The target, a bacterial DUF3151 domain-containing protein: MSEVTFNKGKIPETRLPNEDPSFEQKMKDLRDNESDDRHSMLLSLASKNPESIAIWCVLGLSSTDRMESYAYFRVAYHRGLDSLRKNGWRGSGFVRWEHESNRYFLFALNQLAVISREIGDYAEAERCSLFLRQLEPNWDQLQIDSL

The starting design, an 86-residue minibinder: MSRRELERWVAETRRAARRDPSLYPLAKGLNIVLYVRRLGRHGLPEELQRRAIRAFSEADADPARYPRLLDEVERRAAERAREVRA

This is the structural model for those sequences.
């Protein structure tokens, strides 16, 4: 279950639900597997759990092709938006990194900004960057570069 | 997951997305993966790949365009593949 924090007269906060612990452990075990078919196994896991923000984020991290990574982070981002809306988010308000359940989504959004710049889509890079800082105003001070 | 399994999953998800709009982001993402892999195998210029991905990003604002955009990207990739081989 996720929680929505409302501050009367203030910007609301949204907290995404936690990933299922057993699923997250399975995903992490596969991520750490160095076999040649690791990516294929992760993608199969995603096909059985397509609503997971985390699995799409992990796929983005494990892909060697930056354009393929972009596609996976794009999925993670949109699954995250769907989940935010289901949990009370109305297009504004904070989604803070300090809550571990939000981290896959925020990371995916950051990666969209980074990769959009790499592919020359500067408008999308700026949109994602501004949106990220709207959701987590402290983003730059956190110096996030990995999960 | 094999290439054929991925292609089947993409096709199934594209069909489902026509009836359930909440599936458009998944259909879009998987289709980008499929086209990136096809474009890479054909040795197409990175610029063409980037243009295709930008077109898919633009469809986020208008999901009704998604089927036409997929057809357009596929057409452009086929044209470029013929030019490279000629």
């Amino acid at each position: 279950m996720s929680e929505v924090t409302f501050n009367k007269g203030k910007i609301p906060e949204t907290r995404l639900p936690n990933e299922d612990p057993s699923f997250e452990q399975k995903m992490k075990d596969l991520r750490d597997n160095e076999s040649d078919d690791r990516h294929s196994m992760l993608l199969s896991l995603a096909s059985k759990n397509p609503e997971s923000i985390a699995i799409w984020c992990v796929l983005g991290l494990s892909s060697t092709d930056r354009m393929e990574s972009y596609a996976y982070f794009r999925v993670a981002y949109h699954r995250g938006l769907d989940s935010l809306r289901k949990n009370g988010w109305r297009g504004s308000g904070f989604v803070r990194w300090e809550h571990e359940s939000n981290r896959y989504f925020l990371f995916a959004l950051n990666q969209l900004a980074v990769i959009s710049r790499e592919i020359g889509d500067y408008a999308e890079a700026e949109r994602c960057s501004l949106f990220l800082r709207q959701l987590e105003p402290n983003w730059d001070q956190l110096q996030i570069d990995s999960l | 997951m094999s290439r054929r399994e991925l292609e089947r999953w993409v096709a199934e998800t594209r069909r489902a997305a026509r009836r359930d709009p909440s599936l458009y982001p998944l259909a879009k993402g998987l289709n980008i993966v499929l086209y990136v892999r096809r474009l890479g195998r054909h040795g197409l210029p990175e610029e063409l790949q980037r243009r295709a991905i930008r077109a898919f990003s633009e469809a986020d604002a208008d999901p009704a365009r998604y089927p036409r955009l997929l057809d357009e990207v596929e057409r452009r990739a086929a044209e470029r593949a013929r030019e490279v081989r000629a």

The site was mostly helical. From the binder's first helix, Trp9 lay against target Leu43, Ala46, Ser47 and Trp56. Its second helix ran past target Met67, Ala71, Tyr72 and His78, while its third reached Tyr70, Arg74 and Ile119. Salt bridges joined binder Arg37 to target Glu68 and binder Asp60 to target Arg74. All structures here were modeled, and the outcomes are predictions from those models rather than measurements.

The first candidate, W9Q, S22R and P25Q, was predicted to bind far worse than the start. Binder Trp9 had covered the patch around target Trp56, and binder Pro25 had rested on target His78. Polar replacements may have suited these surfaces poorly, but no reliable complex emerged to show it.

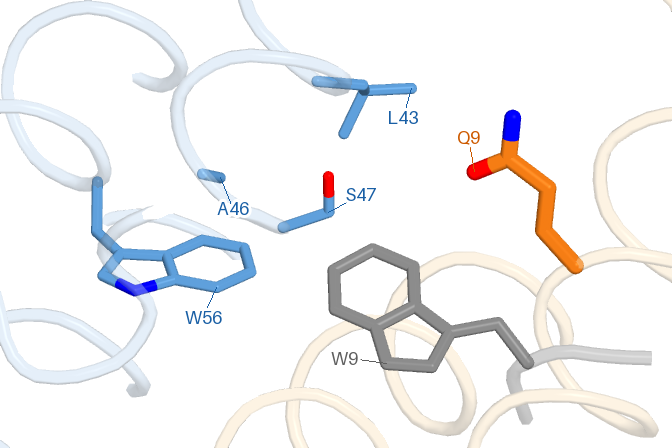
W9Q beside target Leu43, Ala46, Ser47 and Trp56, with the old side chain gray, the new one orange and target residues blue. In every panel, a dashed line is a polar contact in that particular model; the description keeps to bonds found in a majority of the models.

With P25L, R54M and D60Q, also made on the start, computed binding went down sharply. Binder Arg54 had hydrogen-bonded to the backbone of target Ile119 and Gly120, which a methionine side chain cannot do, and Gln60 lacked the charge to pair with target Arg74. Either loss could have left the binder without a settled position.

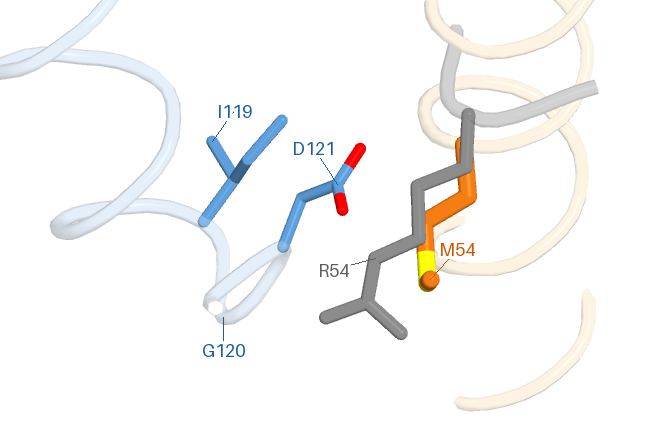
R54M near target Ile119, Gly120 and Asp121.

G29D, Y35F and E79R were predicted to strengthen binding, and this candidate became the running best. Binder Gly29 had only grazed the target, whereas Asp29 formed salt bridges with target Arg74 and Arg79 and a hydrogen bond with His78. An acid plausibly suited this basic patch. The other two positions made no lasting contact, though they may have contributed indirectly.

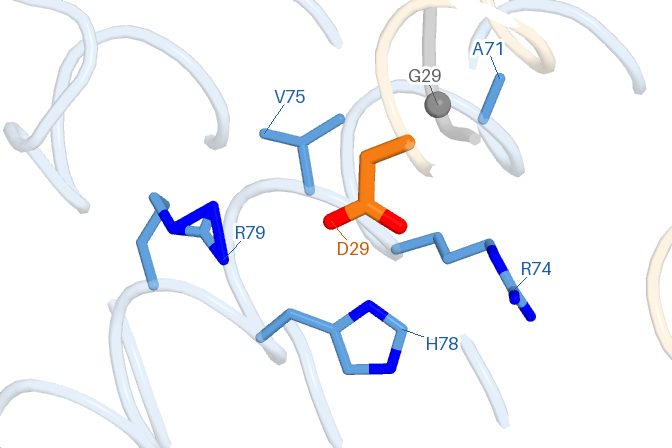
G29D among target Ala71, Arg74, Val75, His78 and Arg79.

Adding P25W, R37S and R50V left computed binding about level, so they were not kept. Binder Trp25 gained contact with target His78, but Ser37 gave up the salt bridge to target Glu68, and Val50 held target Ile119 while losing Met67. Gains and losses may have canceled.

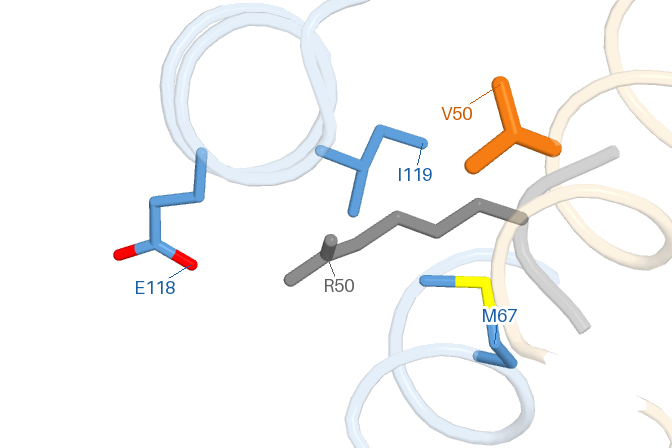
R50V with target Met67, Glu118 and Ile119.

The candidate with D29E, Q49F and I53R was predicted to bind much worse and could not be placed reliably. Glutamate kept the charge of binder Asp29 but lengthened its reach, and arginine put a charge where binder Ile53 had nestled against target Met67 and Tyr70. Either might have spoiled the fit.

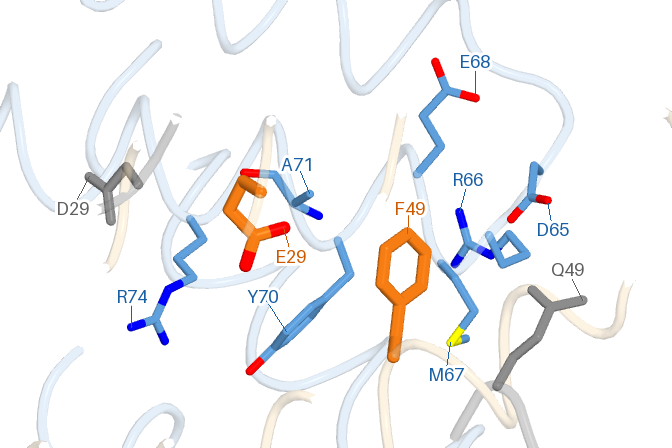
D29E and Q49F laid onto the earlier pose, with target Asp65, Arg66, Met67, Glu68, Tyr70, Ala71 and Arg74.

Computed binding fell steeply with D29F, R50N and R54K. Phenylalanine could not preserve the salt bridges of binder Asp29, and asparagine offered less surface than binder Arg50 had laid on target Met67 and Ile119. The new contacts were too uncertain to read.

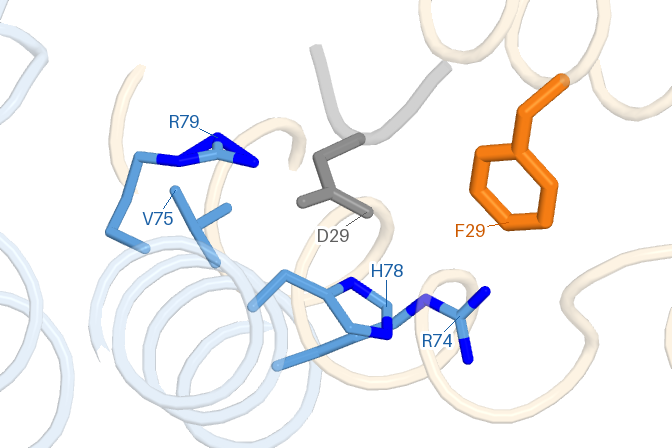
D29F laid onto the earlier pose, near target Arg74, Val75, His78 and Arg79.

L6A, W9A and L26T were predicted to weaken binding greatly. Binder Trp9 had touched target Ser47 and Trp56, and binder Leu26 target Pro50. All three mutations removed hydrophobic bulk, perhaps from the binder's own fold as well as the interface, and no dependable arrangement was found.

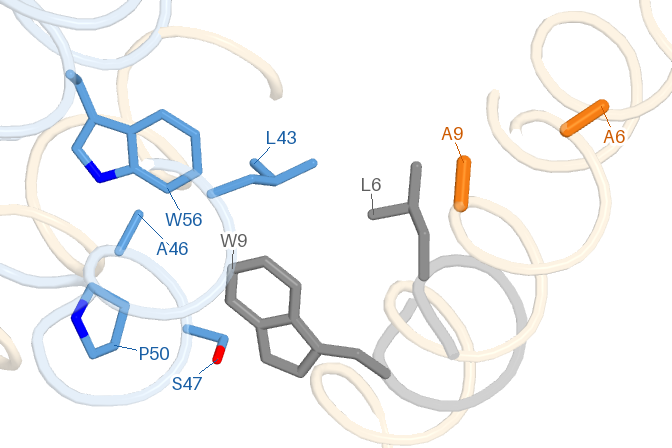
W9A and L6A laid onto the earlier pose, with target Leu43, Ala46, Ser47, Pro50 and Trp56.

D29T, V33P and R50E sent computed binding far down, leaving the placement unresolved. Besides the loss of the acid at binder position 29, proline replaced Val33, which had leaned on target Tyr72. Proline lacks a backbone amide hydrogen and may have distorted the second helix.

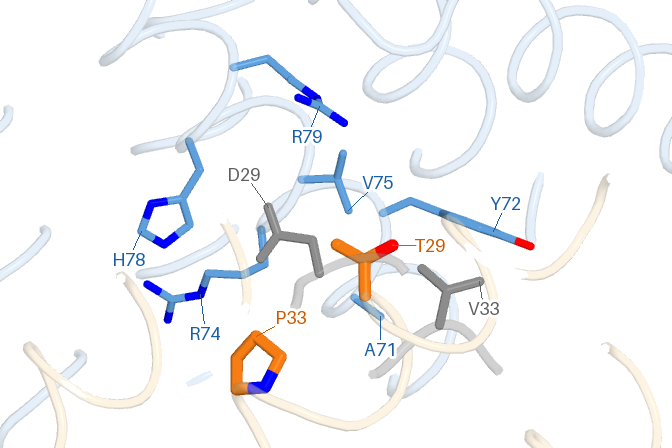
D29T and V33P with target Ala71, Tyr72, Arg74, Val75, His78 and Arg79.

A candidate carrying P25A, D29A and E46P was predicted to bind far worse, with no trustworthy complex. Of these binder residues only Asp29 had made substantial target contact, although a proline in the third helix could also have done harm.

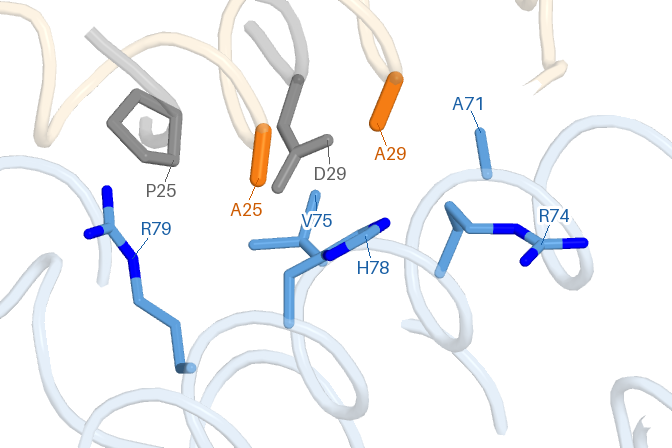
D29A and P25A near target Ala71, Arg74, Val75, His78 and Arg79.

D29A alone was predicted to weaken binding severely. Alanine could not pair with target Arg74 and Arg79, and the binder no longer docked convincingly. This running best therefore appeared to depend on its aspartate.

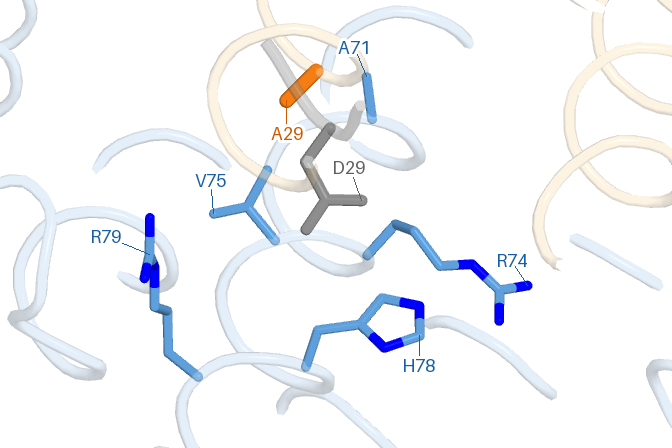
D29A beside target Ala71, Arg74, Val75, His78 and Arg79.

With W9F, R65A and A81E, computed binding dropped a long way and the pose became uncertain. The smaller ring at binder position 9 may have covered target Ser47 and Trp56 less well, but the two fourth-helix mutations, though at positions without steady contact, could share the blame.

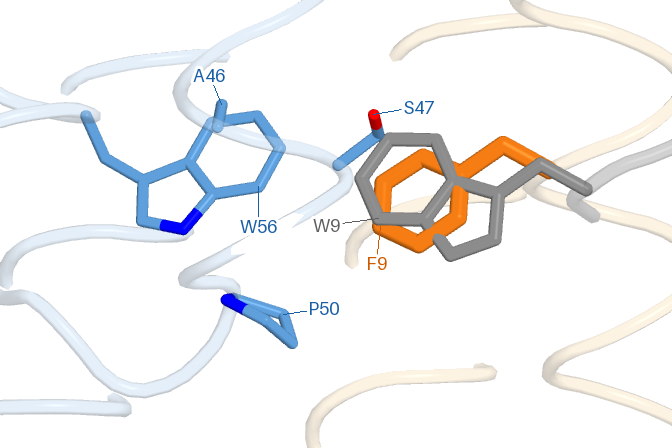
W9F with target Ala46, Ser47, Pro50 and Trp56.

The candidate with K28L, N31L and A77L was predicted to bind far better and became the running best. None of these positions held a steady target contact before or after, so direct contacts do not explain the gain. The leucines may have improved the binder's own packing. The pose shifted: binder Trp9, Pro25 and Leu26 regained target Leu43, His78 and Trp56 respectively, while binder Asp29 let go of His78.

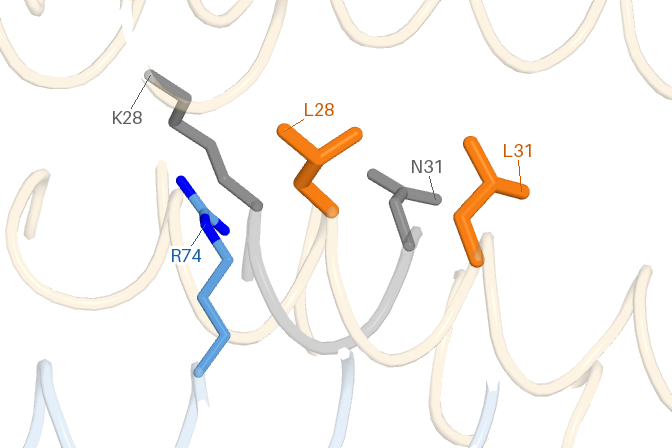
K28L and N31L with target Arg74.

R54E made no appreciable difference to computed binding and was set aside. By now binder Arg54 only brushed target Asp121, as did the glutamate, which probably explains why reversing the charge was tolerated.

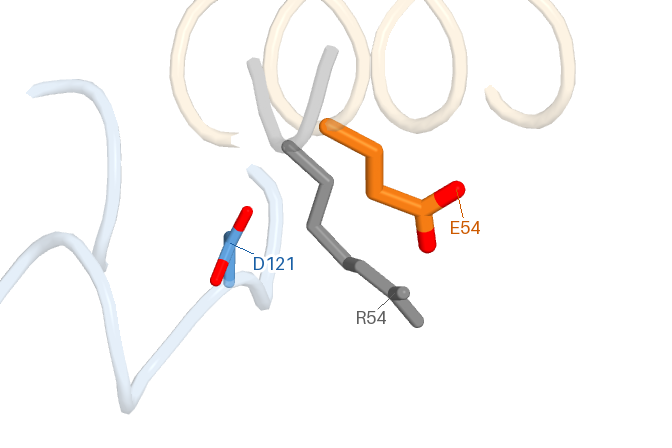
R54E beside target Asp121.

P25T, R37Y and F56W were predicted to weaken binding heavily, and gave no credible pose. All three altered binder contact residues: Pro25 had met target His78, Arg37 had bonded to target His39 and Glu68, and Phe56 had lain against target Tyr70 and Arg74. A lost charge or an oversized ring could have been responsible.

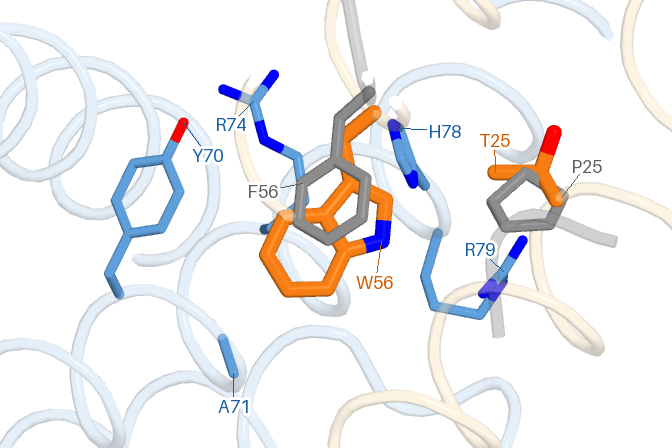
F56W and P25T among target Tyr70, Ala71, Arg74, His78 and Arg79.

Computed binding went far down with W9A, P25A and R54E. The binder took a different pose, with Ala9 off the target and Ala25 just skimming target Arg79. Since R54E alone had been neutral, the two alanines were the likelier cause.

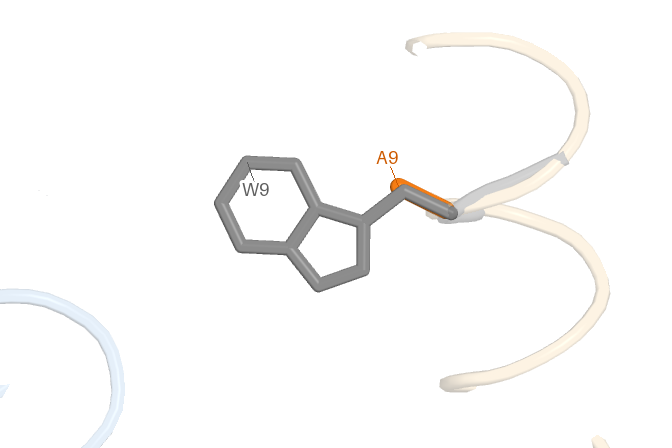
W9A, with the old binder laid onto the new pose and no target residue close enough to draw.

The candidate with M1E, R50W and Y66Q was predicted to bind much worse. Binder Trp50 spread across target Arg66, Met67, Tyr70, Ile115 and Ile119, but Glu1 lost the hold that Met1 had on target Ser40 and Leu43. The pose also moved, undoing the contacts regained by binder Trp9, Pro25 and Leu26. One richer patch apparently could not repay those losses.

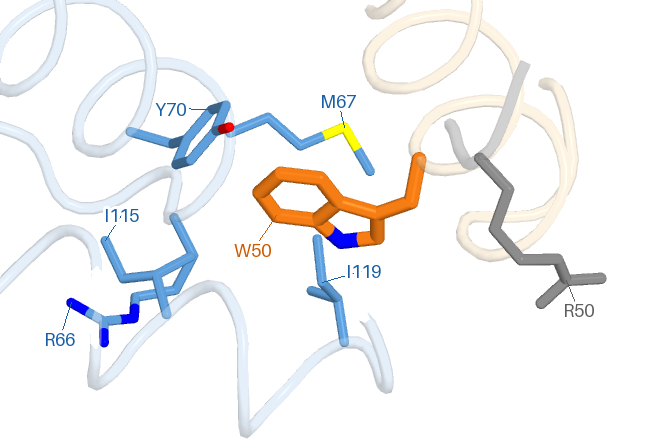
R50W with target Arg66, Met67, Tyr70, Ile115 and Ile119, the old binder laid onto the new pose.

R54P, F56T and D60V were predicted to weaken binding drastically. In a shifted pose, binder Thr56 lost the ring's packing against target Tyr70 and Arg74, and binder Val60 lost the acid's bonds to target Arg74 and His78. Proline may also have strained the third helix.

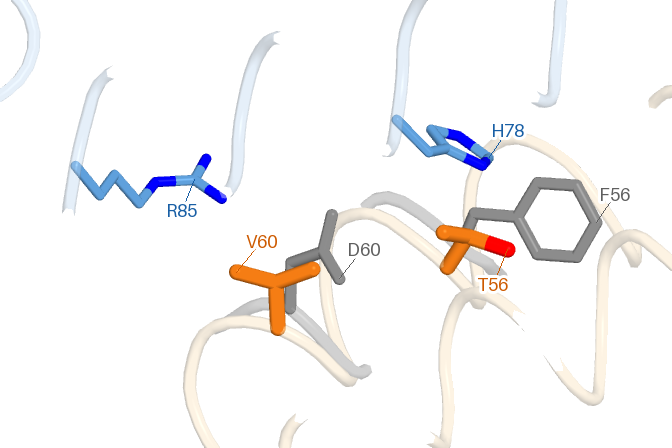
F56T and D60V with target His78 and Arg85, the old binder laid onto the new pose.

D29A, now made on the design carrying the three leucines, was predicted to bind far better and became the running best. Binder Ala29 sat against target Ala71, giving up a salt bridge to Arg74, while binder Asp60 gained one to target Arg127 despite nearing the like-charged Glu124. The same mutation had been very damaging earlier. Perhaps, once the pose had shifted, a small side chain fitted this spot better than a charged one.

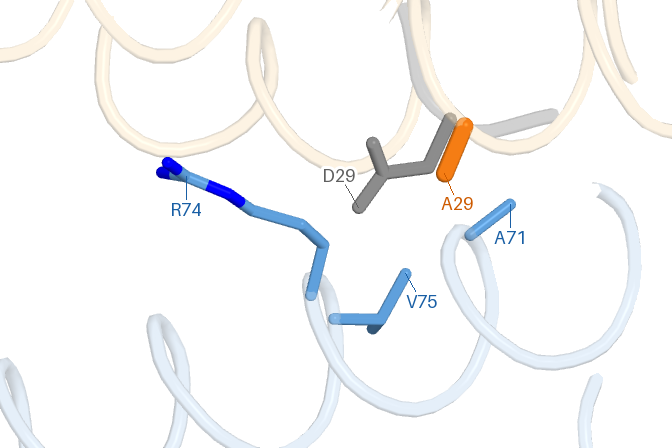
D29A with target Ala71, Arg74 and Val75.

A29G left computed binding essentially unchanged and was not adopted. Binder Gly29 made only faint contact with target Ala71 and Val75, suggesting that the preceding gain came more from removing aspartate than from alanine's own packing.

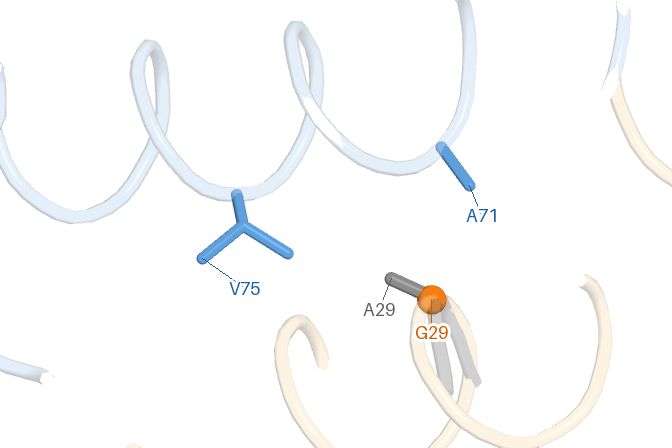
A29G beside target Ala71 and Val75.

The best design overall differed from the start by K28L, G29A, N31L, Y35F, A77L and E79R, and was predicted to bind far better, with a confidently modeled interface: MSRRELERWVAETRRAARRDPSLYPLALALLIVLFVRRLGRHGLPEELQRRAIRAFSEADADPARYPRLLDEVERRLARRAREVRA

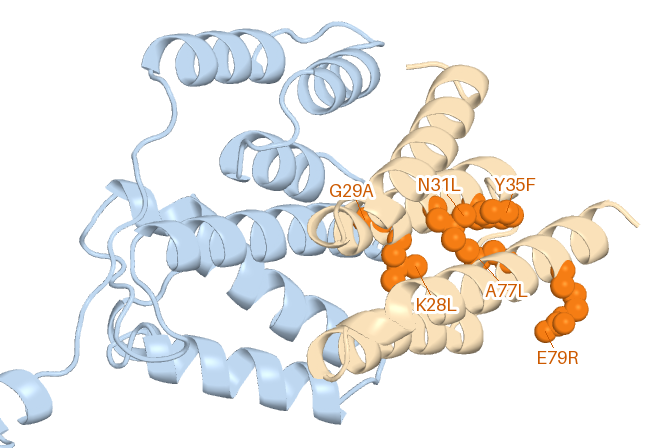
The final complex, with the target pale blue, the binder pale orange and side chains that differ from the start as orange spheres.

For this target, the predictions favor broad hydrophobic contact flanked by salt bridges. Binder position 9 suits a large aromatic, tryptophan, over target Leu43 and Trp56, supported by binder Met1 and Leu26. Nonpolar binder Pro25, Ile32, Val33, Ile53 and Phe56 cover the target surface from Met67 to His78. A basic residue at binder position 37 pairs with target Glu68, and an acid at 60 with target Arg74 and Arg127. Most of these preferences rest on modeled contacts and grouped mutations, so their individual weights remain uncertain.

The predictions also favor leucines at binder positions 28, 31 and 77 as a set and, with those in place, alanine or glycine at 29, while position 54 tolerates either charge. They argue against shrinking the aromatics, removing the acid at 60 or putting new prolines into the contact helices, and against assuming that a mutation's effect will carry over once the pose has moved.